# Substitutions in a minibinder against diphosphomevalonate decarboxylase

The target is diphosphomevalonate decarboxylase from Bacteroidota.

Target sequence: MMKETADFIFRGINSPVEQAEYTWQSPSNIALVKYWGKKGDQLPANASLSFTLSQCVTTTTVIFGKRGSDRQNLQLFLDGEEQKAFGQKAFSFLDKIRGFQPFLQDYHIQIHTKNSFPHSSGIASSASGMSALALCCMSLEKELNGNVDSDFFYEKASFLARIGSGSASRSVYSKFAMWGQHHEYANGSDLYAIQVPEKEVHKDFHTFRDTILLIDQGKKSVSSTVGHSLLDKHPFRDERYQTANNNITELKHILEKGDIEAFGNLVEQEALMLHALMMSGPESFILMKPNTLAVIEKVRNWRTETGTQLFFTLDAGANVHLLYPESAEPIVLEFIQNELIVYCEDKNYICDNVGEGPQQLMP

Starting binder sequence: SDEADQRAYEFLSEAVDKFEEEIDSASEDELYQLFLEFVEELEREFGGEEGFDYDFFFDLLFDIIEAVLNGQSLSIFRRFLR

All structures and changes in binding described here are computed predictions, and none has been checked by experiment.

## Asp59Glu and Gln72Ile

Together, Asp59Glu and Gln72Ile are predicted to be neutral relative to the starting binder, which remains the template, the design on which further substitutions are made. In binder helix 3, Glu59 keeps the salt bridges to target Lys89 and Lys96 and also reaches Thr225. In the following loop, Gln72 rests against target Lys219 and Lys220, whereas isoleucine only grazes Lys219, a loss that appears tolerable.

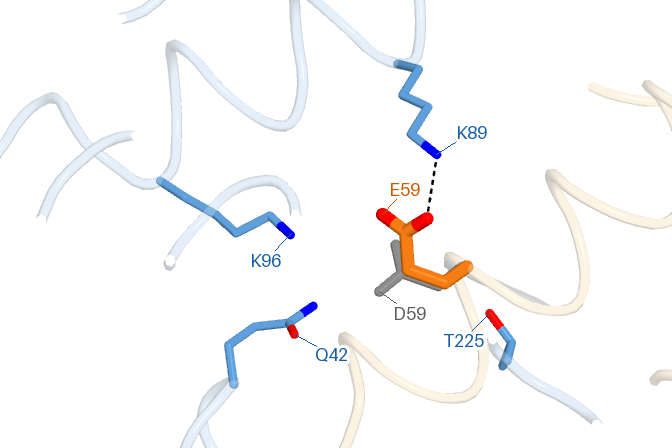
Asp59Glu near target Lys89, Lys96 and Thr225, with the old side chain gray, the new one orange and target residues blue. Here and below, any dashes link polar atoms that lie close in one sampled model; the text goes by what most predictions agree on, which may be fewer bonds.

## Asn70Phe

Predicted affinity rises with Asn70Phe, and this design becomes the template. Asn70, on helix 3, hardly reaches target His119, but phenylalanine lies against both His119 and Phe86. The larger, nonpolar side chain probably helps by burying these two rings.

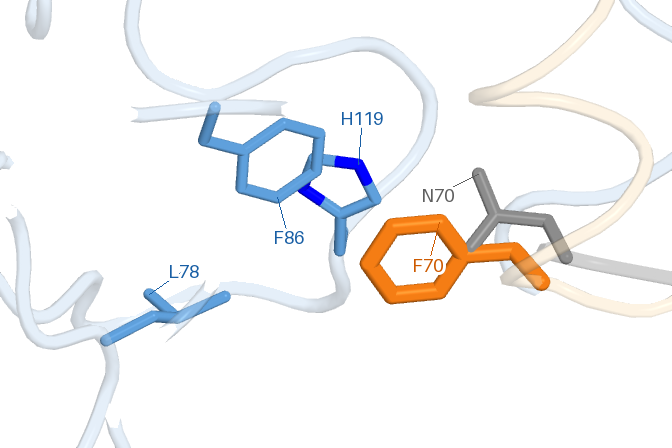
Asn70Phe with target Leu78, Phe86 and His119.

## Phe56Met and Arg82Pro

With Phe56Met and Arg82Pro, predicted affinity holds about level, and neither is kept. On helix 3, methionine retains little of the ring's contact with target Thr225 and Ser229. Proline at the binder's C-terminus gives up a salt bridge to target Glu283. Either these contacts matter little, or new packing by binder Asp59 and Leu60 offsets them.

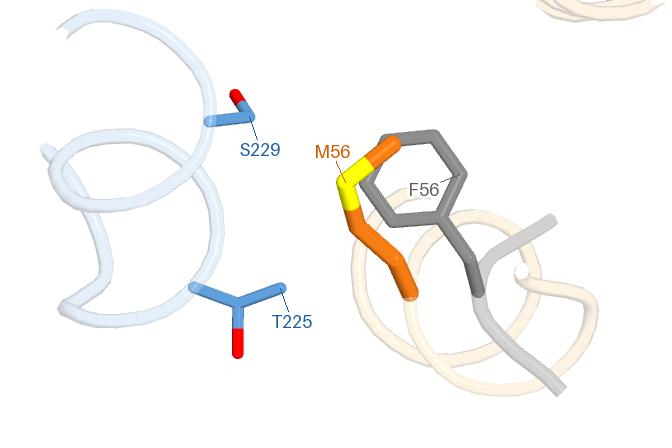
Phe56Met beside target Thr225 and Ser229.

## Glu28Ile and Phe56Tyr

The design carrying Glu28Ile and Phe56Tyr is about as likely to bind as the template, by the model, and is set aside. Tyr56 preserves the packing against target Thr225 and Ser229 and adds a hydrogen bond to the serine. Ile28, on helix 2, loses a marginal contact with target Gln83, and binder Arg79 loses its salt bridge to target Glu283. The extra hydrogen bond brings no net gain in this combination.

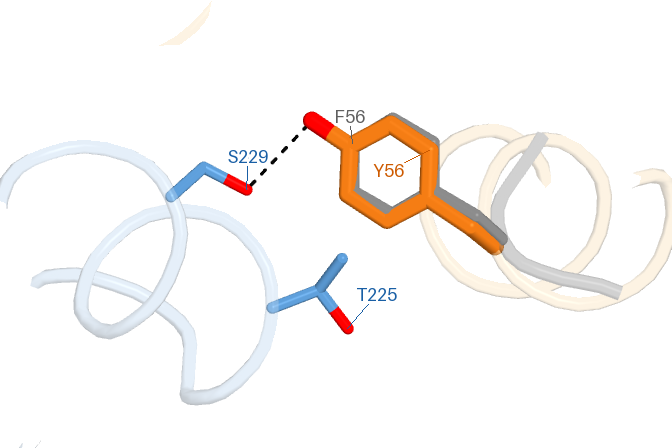
Phe56Tyr beside target Thr225 and Ser229.

## Ile65Tyr and Leu69Phe

The modelled interface improves greatly with Ile65Tyr and Leu69Phe, and both enter the template. The original helix 3 residues only skim target Ala85. Tyr65 now covers target Ala85 and Phe86, while Phe69 meets Leu78, Gln83 and Phe86.

With binder Phe62 and Phe70, they form an aromatic cluster around target Phe86, probably filling space that the smaller side chains leave open. Packing on target Gln88 also shifts from helix 2 to binder Phe58. The share due to each substitution cannot be separated.

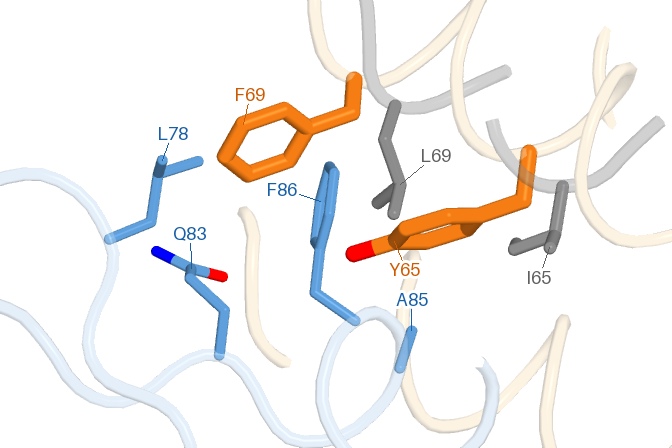
Ile65Tyr and Leu69Phe with target Leu78, Gln83, Ala85 and Phe86.

## Tyr9Arg and Asp59Asn

Combining Tyr9Arg with Asp59Asn is predicted to be deleterious, so the template stands. Position 9, on helix 1, has no lasting target contact in either form. Uncharged Asn59 trades the salt bridges to target Lys89 and Lys96 for a hydrogen bond to Lys89. Lost charge pairing is a plausible cause, although an indirect effect of Arg9 is not excluded.

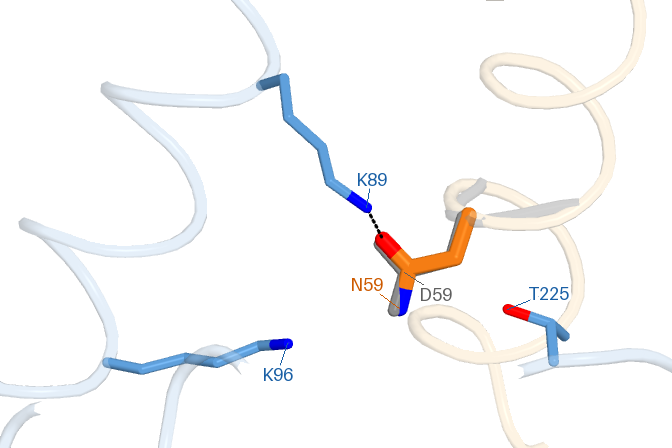
Asp59Asn with target Lys89, Lys96 and Thr225.

## Tyr54Glu and Ser75Asp

Tyr54Glu and Ser75Asp leave predicted affinity essentially unchanged and are not carried forward. Position 54, on helix 3, does not engage the target before or after. On helix 4, Asp75 loses the serine's faint contact with target Lys219, so placing an acid near this lysine does not produce a salt bridge.

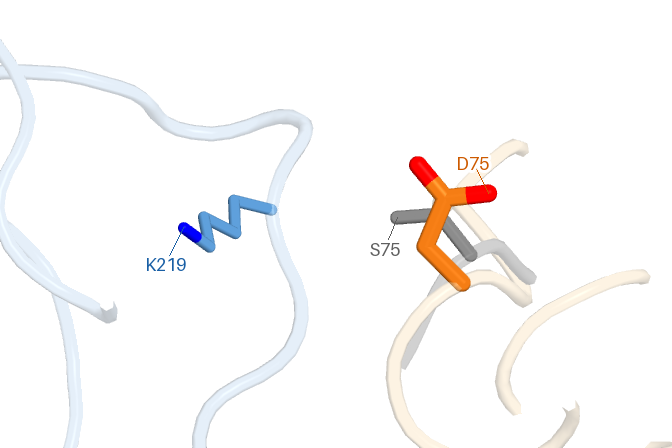
Ser75Asp and target Lys219.

## Glu43Ser and Phe70Gly

Predicted affinity falls steeply with Glu43Ser and Phe70Gly, and both are discarded. Position 43, on helix 2, stays out of the interface. Gly70 has no side chain to cover target Phe86 and His119, and binder Phe58 also loses contact with target Gln88 and Lys89. Given the earlier gain from Asn70Phe alone, the missing ring is the likely cause, perhaps compounded by glycine's tendency to destabilize helices.

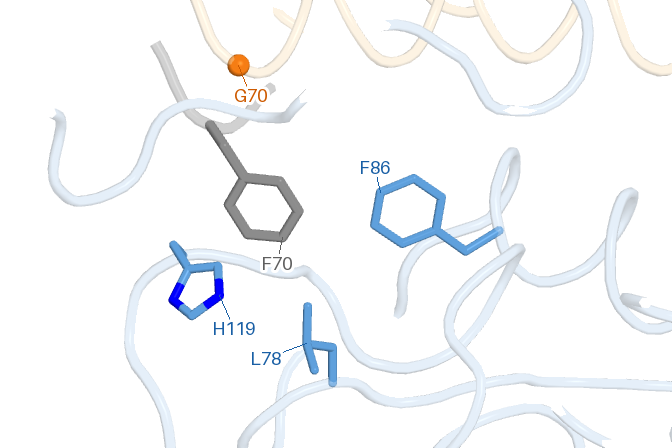
Phe70Gly with target Leu78, Phe86 and His119.

## Phe77Trp and Phe80His

By the model, Phe77Trp and Phe80His make the design less likely to bind, and the template keeps both helix 4 phenylalanines. Trp77 contacts target Val226 as before. Phe80 spans target Val226, Ser229, Leu230 and Phe285, of which histidine keeps only Val226 while adding a hydrogen bond to Glu283. Binder Ile76 also parts from target Val222. The polar bond seems a poor exchange for this largely hydrophobic packing, though the bulk of Trp77 may contribute.

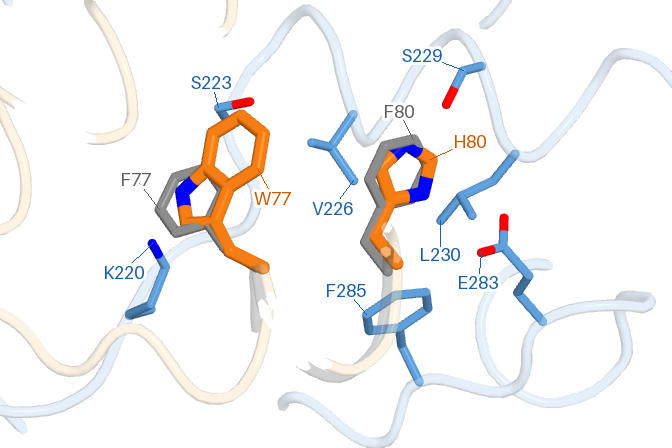
Phe77Trp and Phe80His with target residues including Val226, Ser229, Leu230, Glu283 and Phe285.

## Leu36Glu

Leu36Glu is predicted to be neutral, leaving the template as it is. On helix 2, a glancing contact with target Gln88 becomes a hydrogen bond, and binder Tyr32 bonds to the same glutamine. Such bonds may gain little because they replace bonds to water.

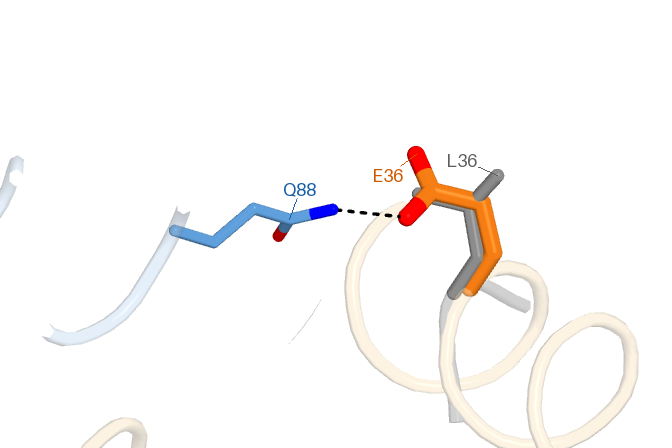
Leu36Glu beside target Gln88.

## Asp63Gly and Tyr65Arg

The modelled interface deteriorates severely with Asp63Gly and Tyr65Arg, and the pair is dropped. In the template, Asp63 hydrogen-bonds to target Ser223 and Tyr65 lies over target Ala85 and Phe86. The altered binder cannot be placed reliably, so its contacts are unknown. Losing a polar anchor, loosening helix 3 and putting a charge in the aromatic cluster could each contribute.

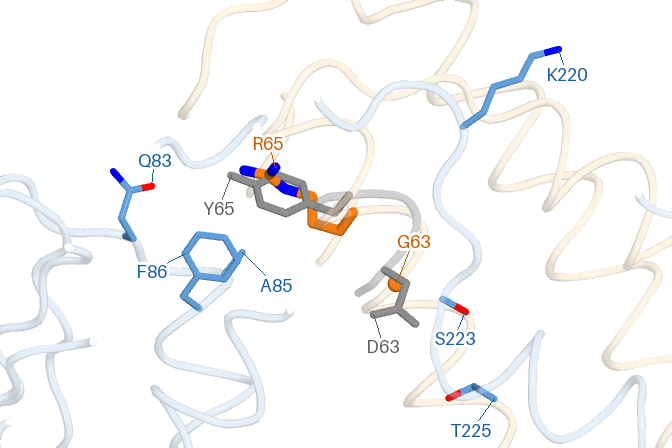
Asp63Gly and Tyr65Arg with target residues including Ala85, Phe86, Ser223 and Thr225.

## Leu36Glu and Val39Leu

Pairing Leu36Glu with Val39Leu is predicted to be beneficial, and both join the template. These helix 2 positions only brush target Gln88, before and after. Since Leu36Glu alone is neutral on the same template, Leu39 appears to make the difference, by itself or together with Glu36.

The contacts do not readily explain why. Binder Arg79 gains packing against target Glu283, but Phe58 loses its contact with Gln88, and the new bond from binder Tyr32 to Gln88 also occurs in the neutral design.

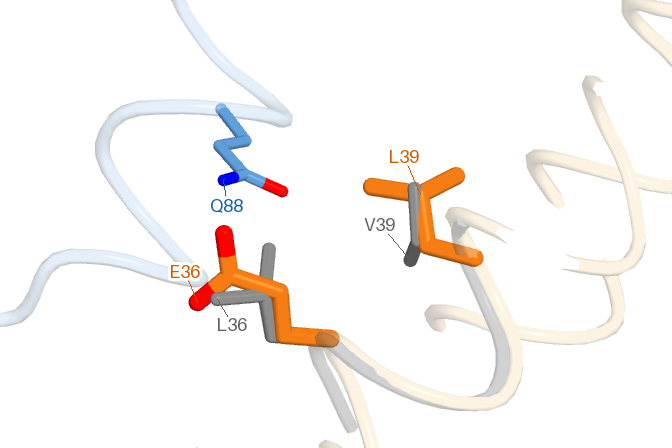
Leu36Glu and Val39Leu near target Gln88.

## Phe58Thr and Phe69Met

A design with Phe58Thr and Phe69Met is far less likely to bind, by the model, and is not adopted. In the template, Phe58 lies against target Lys89 and Ser92, and Phe69 against Gln83 and Phe86. Neither replacement holds a persistent contact, and binder Phe62 slips off target Ala85 and Phe86. Helix 3 seems to depend on one or both rings to stay seated.

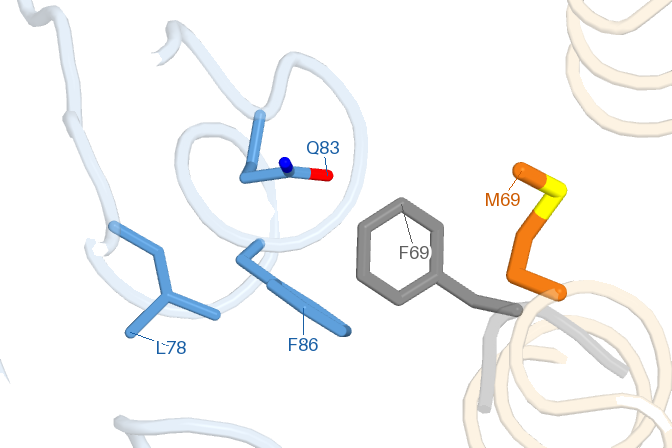
Phe69Met with target Leu78, Gln83 and Phe86.

## Gln6Arg and Asp59Asn

Predicted affinity scarcely moves with Gln6Arg and Asp59Asn, so the template is retained. Position 6, on helix 1, makes no stable target contact either way. Asn59 again replaces the salt bridges with a hydrogen bond to target Lys89, and binder Glu66 loses its bridge to target Lys220.

This time, however, binder Asp55 pairs with target Lys96, which may compensate. Both the template and the accompanying substitution differ from the earlier Asp59Asn design, so the cause is uncertain, but a charge at position 59 is not always required.

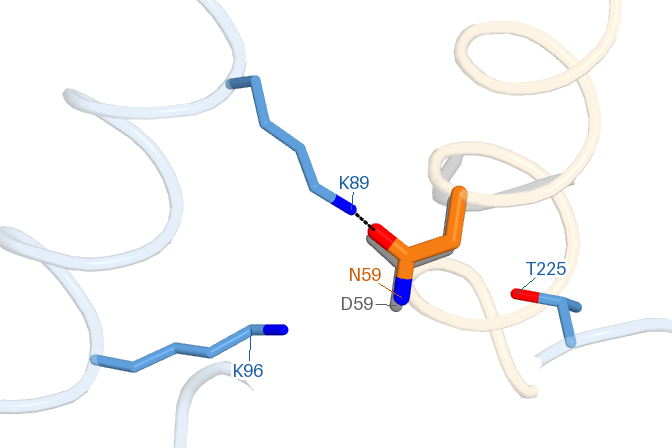
Asp59Asn near target Lys89, Lys96 and Thr225.

## The design with Leu36Glu, Val39Leu, Ile65Tyr, Leu69Phe and Asn70Phe

The best design carries these five substitutions, and its predicted affinity is far above that of the starting binder.

Final sequence: SDEADQRAYEFLSEAVDKFEEEIDSASEDELYQLFEEFLEELEREFGGEEGFDYDFFFDLLFDIYEAVFFGQSLSIFRRFLR

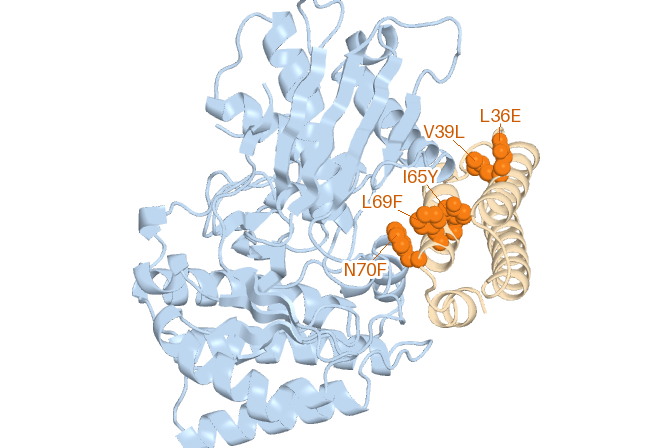
The whole final complex, with the target pale blue, the binder pale orange and the substituted side chains as orange spheres.

## What the predictions favor

Above all, the predictions favor aromatic side chains on binder helix 3: Phe62, Tyr65, Phe69 and Phe70 around target Phe86, with Phe58 against target Lys89 and Ser92. On helix 4, they favor hydrophobic Ile76, Phe77 and Phe80 over target Val222, Val226, Leu230 and Phe285. On helix 2, Leu39 with Glu36 is preferred, for unclear reasons.

Acidic binder residues complete the modelled interface, with Asp59 facing target Lys89 and Lys96, Asp63 bonding to Ser223 and Thr225, and Glu66 pairing with Lys220, although none is shown to be individually essential.

Extra hydrogen bonds to target Gln88 or Ser229 show no predicted benefit of their own. The changes to avoid are small, flexible or polar replacements for the rings at binder positions 58, 65, 69, 70 and 80. Every design containing one fares worse in the model, though each also carries a second substitution.